The binder covered a largely helical surface of bacterial tyrosine phenol-lyase, where aromatic and aliphatic side chains lay among charged ones. The binder was a nanobody, numbered here sequentially along its chain, as is the target.

Target sequence: MAVGLEEMTETEVAGSSPQFIEYFAERLQEYGVPVVTPPGGLACHVDAKAFLPHIPPLQYPAEALNAAMYLVSGARGVERGTMSEDRDQNGDEIVARMELVRIAIPRRAFTLGQIEYVAQRVSWLHQHRELIGGLRFVEEPPVMRFFFGRLEPLGGDWGKKIVDAFHTDFGTEL

Starting nanobody: QVQLQESGGGLVQPGGSLRLSCAASGTDIFKHAIGWYRQAPGKERELVASILKSGLPVYAESVEGRFTISRDNVKNTLYLQMNSLKPEDTAMYYCRDLKTGSWGQGTQVTVSS

The predicted pose of the binder on its target:
């Protein structure tokens, strides 16, 4: 009896999150945004290697994408790529097999409208993906650089170019 | 050119039901996600229900279990069945083609005792 009630409660809460994850992933796919399929858990993974083929792994395309997504949508994901790898024992980069941005949609953290808002802005960003540049470390600790490190844009202030283009297209008439 | 026209709004008592329709032309509502938004006085528009190209319906938590989104391929029409209506459901309801961003003109729903 008690186990059945607890399971029913957990099922009701969990059911909301999987539908939102599926929604987000499918909306991104409709926009042509490359995502890992099928989605699972409380997250959707955007494929930054496919999104930004012009950015080599050592310029951290997944983190560059994560930063650009934040600039246009206010959503910040978690990089799962080369930046997340610490250097090996010889100080050399470990190139990650994949370059992903994990976008979490935890239970009751976002409205359906907020998820759609983010998907639309990520679509715009994909259409303007050539504006996104690489990154380099300016402060790189020997371990856990993904958490304690600081990065900057390569090749000028491409973040400002993205913000200016976004405001021109979306403005305040959104 | 996409055109969307909502109908079926009105005044209803709490606990009542309404069925909204959105007739579409210039777009195939089975090719893209399409949804219902609402805007209460003094608030921003919020997405309350969407149906994906695949046919998957998704709802805002505030309406899940009470509202049902559906579509009719023959009539190219989106529907929102609204049951167990509450005063907080009072709003102007809009359909939106989520690919193009096109809006309908809206239909007023008022839930008042």
């Amino acid at each position: 009896m008690a186990v059945g009630l607890e399971e029913m409660t957990e099922t009701e809460v969990a059911g909301s999150s999987p539908q939102f994850i599926e929604y987000f992933a499918e909306r991104l796919q409709e926009y042509g945004v490359p995502v890992v399929t099928p989605p699972g858990g409380l997250a959707c993974h955007v494929d930054a290697k496919a999104f930004l083929p012009h950015i080599p792994p050592l310029q951290y395309p997944a983190e560059a994408l994560n930063a650009a997504m934040y600039l246009v949508s206010g959503a910040r994901g978690v990089e799962r790529g080369t930046m997340s790898e610490d250097r090996d024992q010889n100080g050399d980069e470990i190139v990650a097999r994949m370059e992903l941005v994990r976008i979490a949609i935890p239970r009751r953290a976002f409205t359906l409208g907020q998820i759609e808002y983010v998907a639309q802005r990520v679509s715009w960003l994909h259409q303007h993906r050539e504006l996104i540049g690489g990154l380099r470390f300016v402060e790189e600790p020997p371990v856990m650089r993904f958490f304690f490190g600081r990065l900057e844009p390569l090749g000028g202030d491409w973040g400002k170019k993205i913000v200016d283009a976004f405001h021109t297209d979306f403005g305040t008439e959104l | 050119q996409v055109q969307l026209q909502e109908s079926g709004g009105g005044l209803v008592q709490p606990g009542g039901s309404l069925r909204l329709s959105c007739a579409a032309s210039g777009t195939d509502i089975f090719k893209h996600a399409i949804g219902w938004y609402r805007q209460a006085p003094g608030k921003e528009r919020e997405l309350v229900a969407s149906i994906l190209k695949s046919g998957l319906p998704v709802y805002a938590e505030s309406v899940e279990g009470r509202f049902t989104i559906s579509r009719d391929n023959v009539k190219n029409t989106l529907y929102l069945q609204m049951n167990s209506l509450k005063p907080e459901d009072t709003a102007m309801y809009y359909c939106r083609d989520l690919k193009t961003g096109s809006w309908g003109q809206g239909t007023q729903v008022t839930v008042s005792s």

The target's Phe20, Tyr23 and Leu112 offered nonpolar surface, while its Glu22, Glu26, Arg27, Glu30 and Glu116 supplied charge. All structures and outcomes described here were computed, and none was measured. Each trial altered the incumbent, the best design up to that point. Mutated residues belong to the nanobody, and the residues they contact belong to the target.

The first trial changed Val58 to Leu in CDR2, where valine packed against Phe20, Tyr23 and Leu112. The mutation was expected to reduce affinity and was dropped. Leucine kept the same partners, so the contacts did not explain the loss.

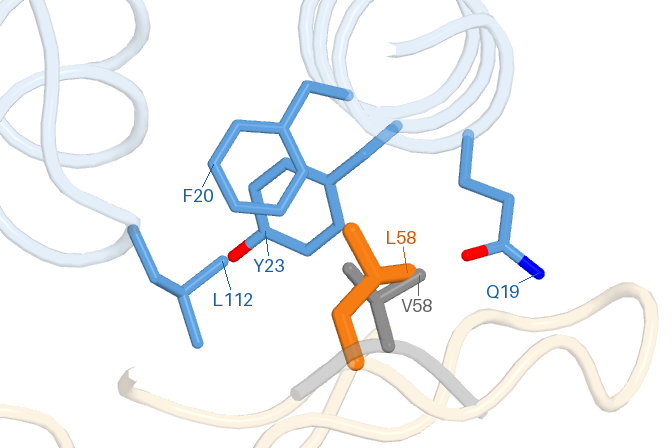
Val58 to Leu beside target Phe20, Tyr23 and Leu112, with the old side chain gray, the new one orange and target residues blue. Each close-up shows one of several predicted models, with close polar atoms joined by dashes; a bond that most other predictions lack is treated as absent in the text.

Trial 2 changed Ala33 to Ser in CDR1. Alanine lay against Arg27 and hydrogen-bonded through its backbone to Glu30. Predicted affinity increased, and the variant became the incumbent. Serine preserved those contacts and added a side-chain hydrogen bond to Glu30, which the binder's Lys99 now also touched. A hydroxyl probably suited the carboxylate while adding little bulk.

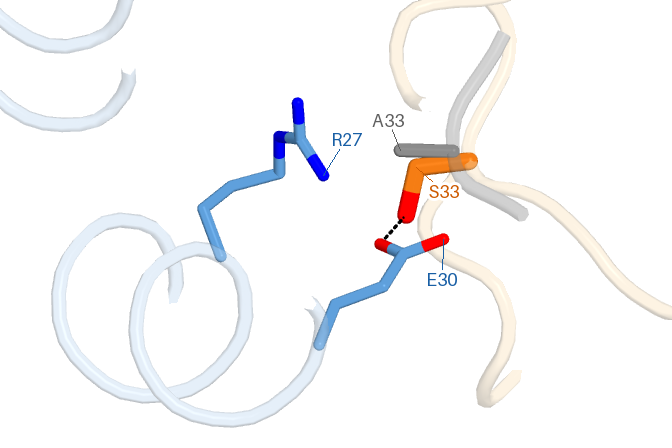
Ala33 to Ser with target Arg27 and Glu30.

Trial 3 combined Ser33 to Leu with two CDR2 mutations, Leu52 to Phe and Ser54 to Thr. The serines had bonded to Glu30 and Glu26 respectively, and Leu52 had rested on Tyr23, Glu26 and Arg27. The variant was a far poorer predicted binder, with no reliable placement on the target. Three larger side chains may have crowded the helix.

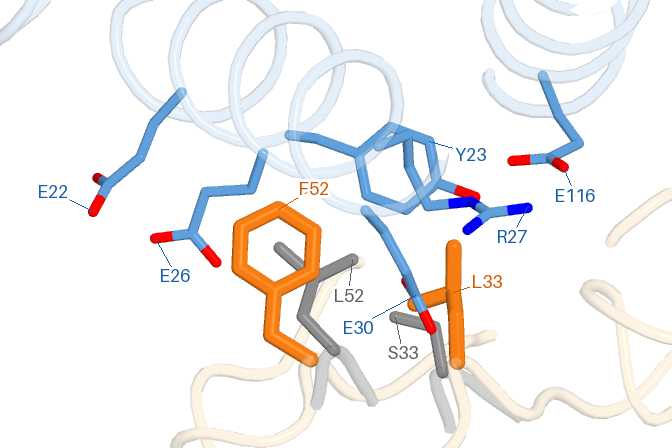
Leu52 to Phe and Ser33 to Leu, overlaid on the incumbent's pose near target Tyr23, Glu26, Arg27 and Glu30.

Trial 4 changed Leu52 to Ile, again at the contact with Tyr23, Glu26 and Arg27. Predicted affinity was essentially unchanged, and the incumbent stayed. Isoleucine met the same residues, and the binder's Leu56 reached Gln19. The site apparently accepted either isomer.

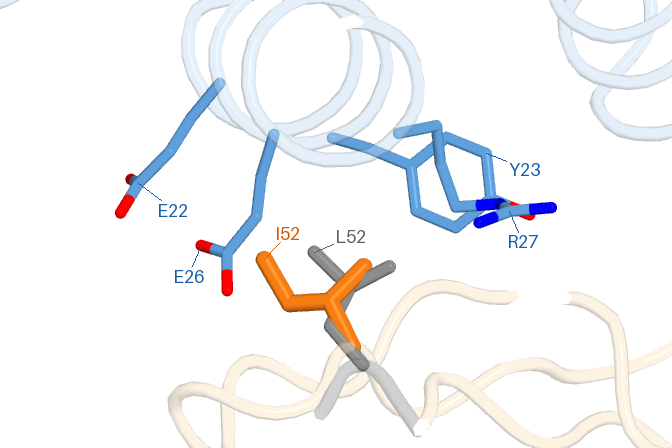
Leu52 to Ile among target Tyr23, Glu26 and Arg27.

In trial 5, Arg96 to Ser shortened a CDR3 residue that only grazed Gln120. This was expected to hurt binding and was not kept. Serine made no lasting contact. The binder's Ser54 gained a backbone bond to Glu26, but its Ser50 lost a hydrogen bond to Tyr23 and its Leu98 lost contact with Glu116. Arginine may have helped to position its neighbors.

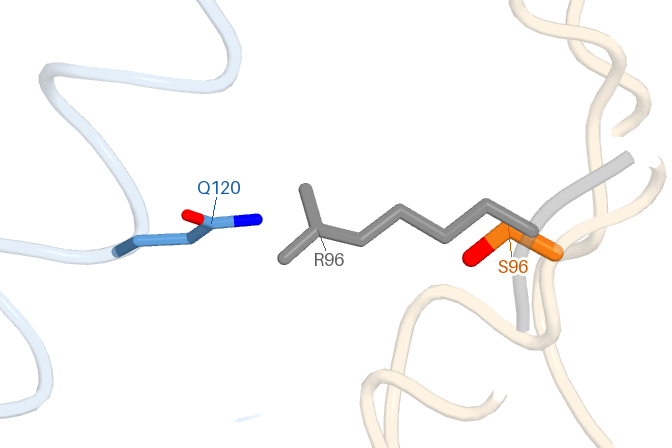
Arg96 to Ser near target Gln120.

Trial 6 changed Tyr59 to Glu, at a CDR2 position that brushed Phe20 and Leu112. Predicted affinity held about level, leaving the incumbent in place. Glutamate touched the same pair just as lightly, probably too lightly for its charge to matter.

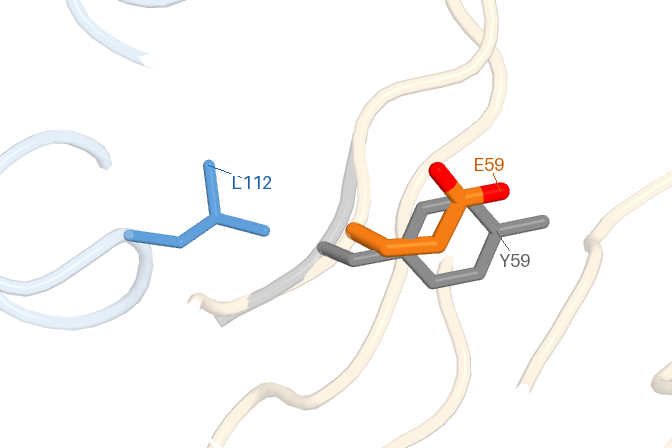
Tyr59 to Glu near target Leu112.

Trial 7 changed Leu98 to Ile in CDR3. Leucine packed on Arg27 and Glu116 and made backbone hydrogen bonds to Arg27 and Tyr31. Predicted affinity decreased sharply, and no dependable binding mode emerged. Isoleucine branches closer to the backbone, which may have disturbed both the packing and those bonds.

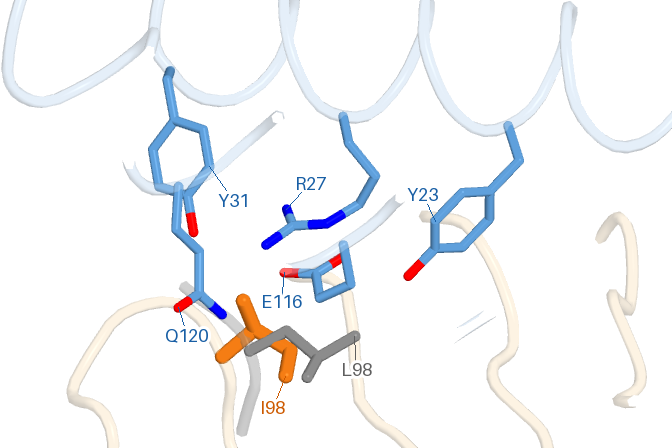
Leu98 to Ile, overlaid on the incumbent's pose near target Arg27, Tyr31 and Glu116.

Trial 8 brought together Lys31 to Ala in CDR1, Leu52 to Ile and Val58 to Leu. The lysine had scarcely touched Glu30, Leu52 had lain on Tyr23, Glu26 and Arg27, and Val58 on Phe20, Tyr23 and Leu112. The variant was expected to be a stronger binder, and all three mutations joined Ser33 in the new incumbent.

Ala31 and Ile52 kept their predecessors' contacts, while Leu58 also reached Gln19. Elsewhere in the binder, Ser50 gained Leu112, and Leu56 gained Gln19 and Tyr23. Broader CDR2 packing may explain the improvement, but no single mutation could be credited. Ile52 alone had been neutral, Leu58 alone had been unfavorable before Ser33 was present, and Ala31 was not tested separately.

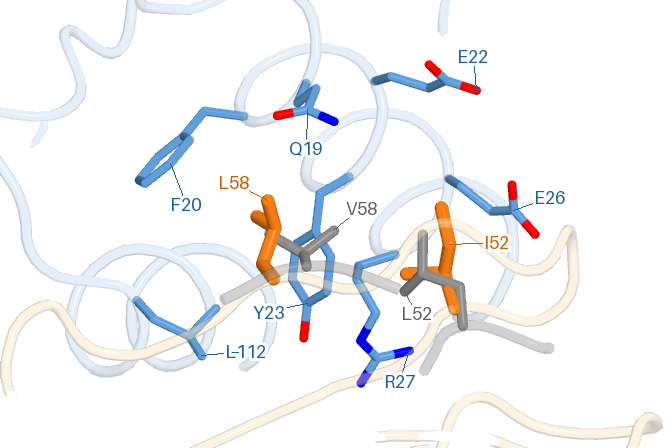
Val58 to Leu and Leu52 to Ile with target Gln19, Phe20, Tyr23, Glu26, Arg27 and Leu112.

Trial 9 altered CDR3 with Arg96 to Asn, Leu98 to Glu and Lys99 to His. The original residues had respectively grazed Gln120, engaged Arg27, Tyr31 and Glu116, and lain against Glu30. The combination was expected to reduce affinity greatly. Glu98 formed a salt bridge with Arg27, but lost the backbone bonds and sat near the like charge of Glu116. Asn96 and His99 held no steady contacts, the binder's Ser50 left Tyr23, and its Glu44 approached the target's Glu173. The salt bridge apparently could not offset the lost contacts and repulsion.

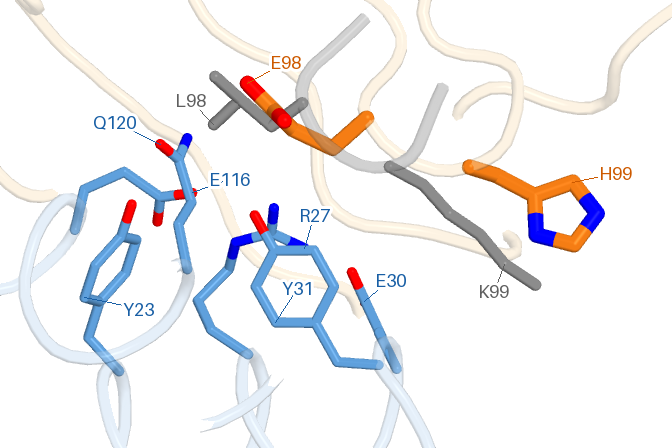
Leu98 to Glu and Lys99 to His near target Arg27, Glu30, Tyr31 and Glu116.

Trial 10 changed Ile34 to Met, at a CDR1 position without a persistent target contact. The variant was a comparable predicted binder and was not adopted. Methionine likewise stayed out of the interface, which probably explained the indifference.

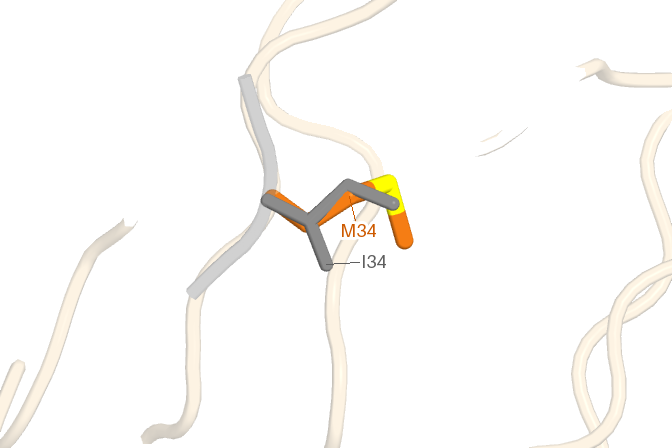
Ile34 to Met, with no target residue close enough to be drawn.

Trial 11 combined Ser54 to Gly, Leu56 to Pro and Lys99 to Arg. Ser54 had bonded to Glu26 through backbone and side chain, Leu56 had covered Gln19, Glu22 and Tyr23, and Lys99 had touched Glu30. A much weaker binder was expected, and its position on the target was uncertain. Glycine and proline may have reshaped CDR2, though the arginine could also have contributed.

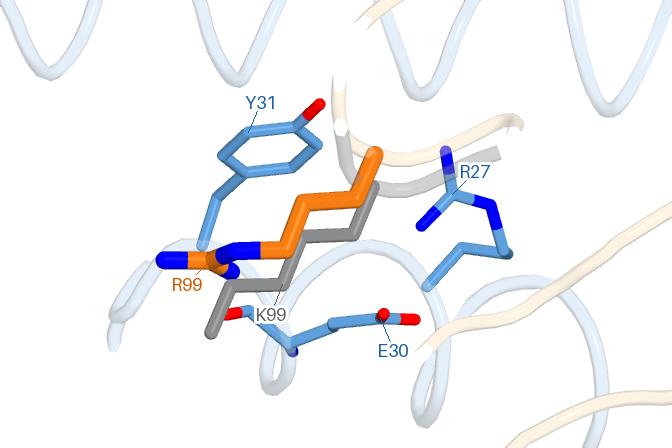
Lys99 to Arg near target Arg27, Glu30 and Tyr31.

Trial 12 introduced Ser33 to Asn, Ser50 to Tyr and Ile52 to Thr. Ser33 had bonded to Glu30, Ser50 in CDR2 had bonded to Tyr23 and touched Leu112, and Ile52 had spanned Tyr23, Glu26 and Arg27. Predicted affinity decreased steeply, with no trustworthy pose. Tyrosine may have been too large for the serine's place, and threonine offered less nonpolar surface than isoleucine.

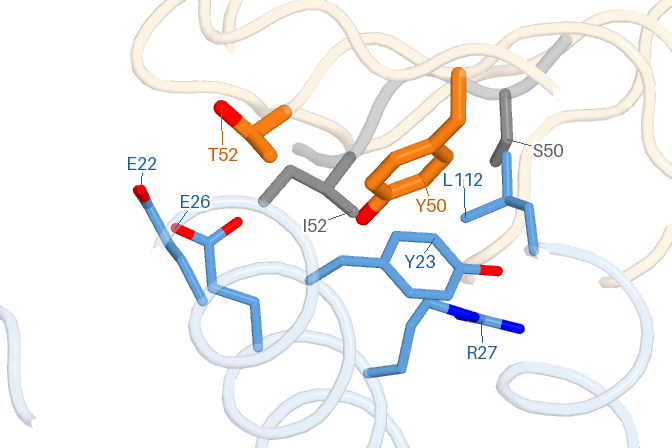
Ser50 to Tyr and Ile52 to Thr near target Tyr23, Glu26, Arg27 and Leu112.

Trial 13 made Ser54 to Phe, Leu56 to Phe and Leu98 to Trp. These replaced the hydroxyl bonded to Glu26, the leucine over Gln19, Glu22 and Tyr23, and the leucine against Arg27 and Glu116. The set was expected to hurt binding badly, and the complex could not be modelled with confidence. The rings plausibly demanded more room than the surface offered.

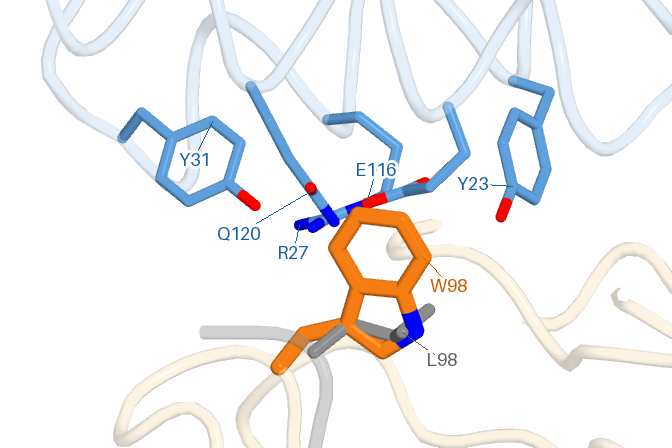
Leu98 to Trp, overlaid on the incumbent's pose near target Arg27, Tyr31 and Glu116.

Trial 14 joined Ser33 to Asn, Leu58 to Ile and Tyr59 to Trp. Ser33 had engaged Arg27 and Glu30, Leu58 had packed on Gln19, Phe20, Tyr23 and Leu112, and Tyr59 had skimmed Leu112. The result was a far poorer predicted binder without a settled orientation. Asn33, shared with trial 12, may have fitted poorly beside Glu30, but its effect was not isolated.

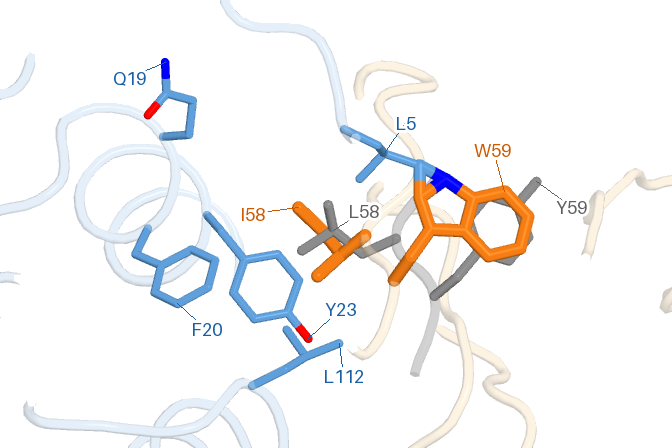
Leu58 to Ile and Tyr59 to Trp near target Gln19, Phe20, Tyr23 and Leu112.

In trial 15, Ser33 to Ile and Ser54 to Asn replaced the serines bonded to Glu30 and Glu26, while Leu58 to Gln altered the contact with Phe20, Tyr23 and Leu112. Predicted affinity decreased greatly, and no convincing complex formed. Losing both hydroxyls and placing an amide on nonpolar surface could each have been costly.

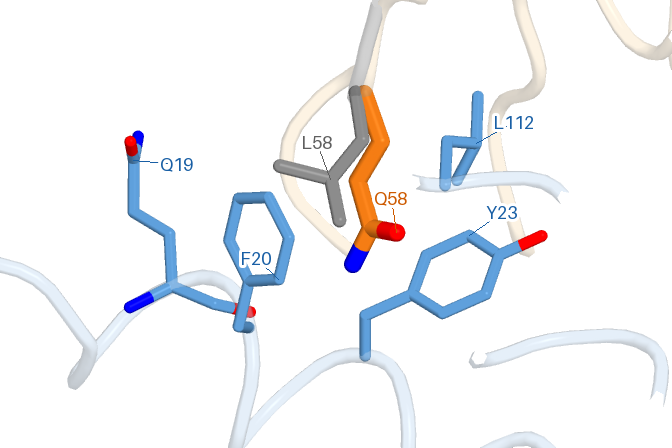
Leu58 to Gln, overlaid on the incumbent's pose near target Phe20, Tyr23 and Leu112.

Trial 16 combined Ser54 to Arg, Leu56 to Lys and Leu98 to Pro. The first two positions had faced Glu26 and Glu22 respectively, and the third had made backbone bonds to Arg27 and Tyr31. The variant was expected to be a far weaker binder and could not be placed reliably. Any attraction to the glutamates was apparently insufficient, and proline may have distorted the CDR3 backbone.

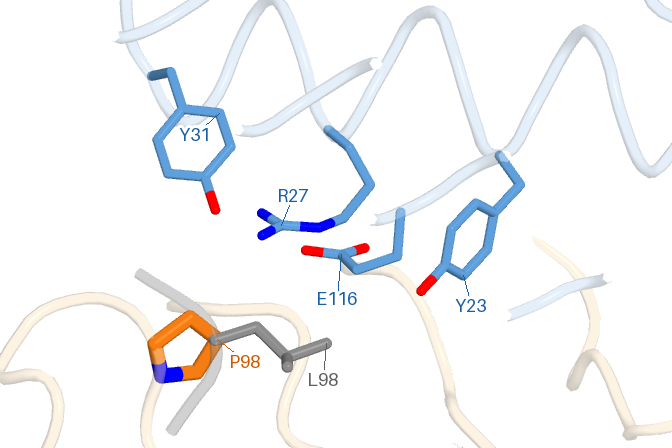
Leu98 to Pro, overlaid on the incumbent's pose near target Arg27, Tyr31 and Glu116.

Trial 17 made Ser54 to Asn, Leu58 to Gln and Lys99 to Leu, at the contacts with Glu26, the patch around Phe20, and Glu30 respectively. These mutations were expected to reduce affinity severely, and the pose was again unresolved. Sharing Asn54 and Gln58 with trial 15 cast suspicion on that pair, although removing a positive charge beside Glu30 may also have mattered.

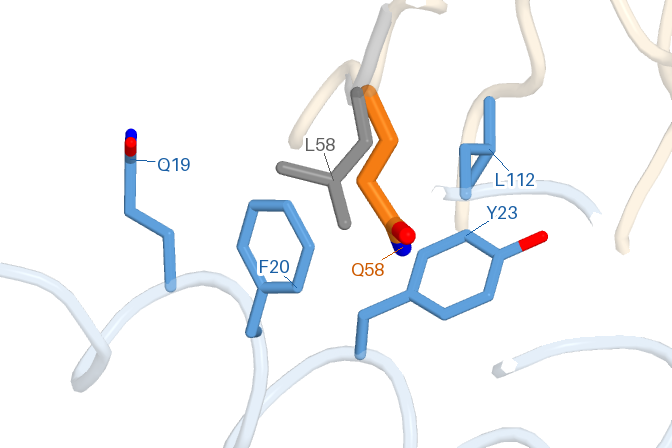
Leu58 to Gln, overlaid on the incumbent's pose beside target Gln19, Phe20, Tyr23 and Leu112.

The best design overall was the incumbent from trial 8, carrying Lys31 to Ala, Ala33 to Ser, Leu52 to Ile and Val58 to Leu. It was a far better predicted binder than the starting nanobody, although its modelled interface was only moderately confident.

Final nanobody: QVQLQESGGGLVQPGGSLRLSCAASGTDIFAHSIGWYRQAPGKERELVASIIKSGLPLYAESVEGRFTISRDNVKNTLYLQMNSLKPEDTAMYYCRDLKTGSWGQGTQVTVSS

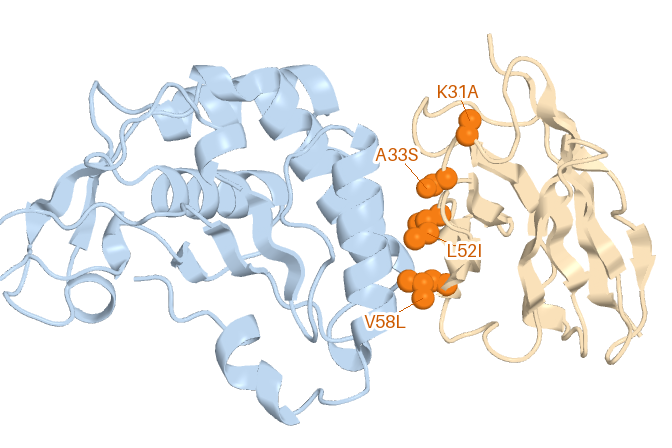
The whole final complex, with the target pale blue, the binder pale orange and side chains that differ from the start shown as orange spheres.

Against this target, the predictions favored small hydroxyl side chains at polar contacts and medium aliphatic ones for packing. The binder's Ser33 gave the clearest individual gain, bonding to the target's Glu30, while Ser50 and Ser54 bonded to the target's Tyr23 and Glu26. Binder position 52 accepted leucine or isoleucine, and Leu56 and Leu58 covered the target's surface around Gln19 and Tyr23, with Leu58 favored only alongside other mutations. From the framework, Leu47 packed around the target's Leu112 and Glu64 formed a salt bridge with its Arg107, though neither was varied.

In CDR3, the predictions favored keeping Arg96 and especially Leu98, where even isoleucine was poorly tolerated. Binder positions 34 and 59 each tolerated the one substitution tried alone. Combinations that put aromatic rings or proline at the main contacts, or polar side chains in place of the aliphatic ones, were disfavored, although the blame could not be assigned to individual mutations.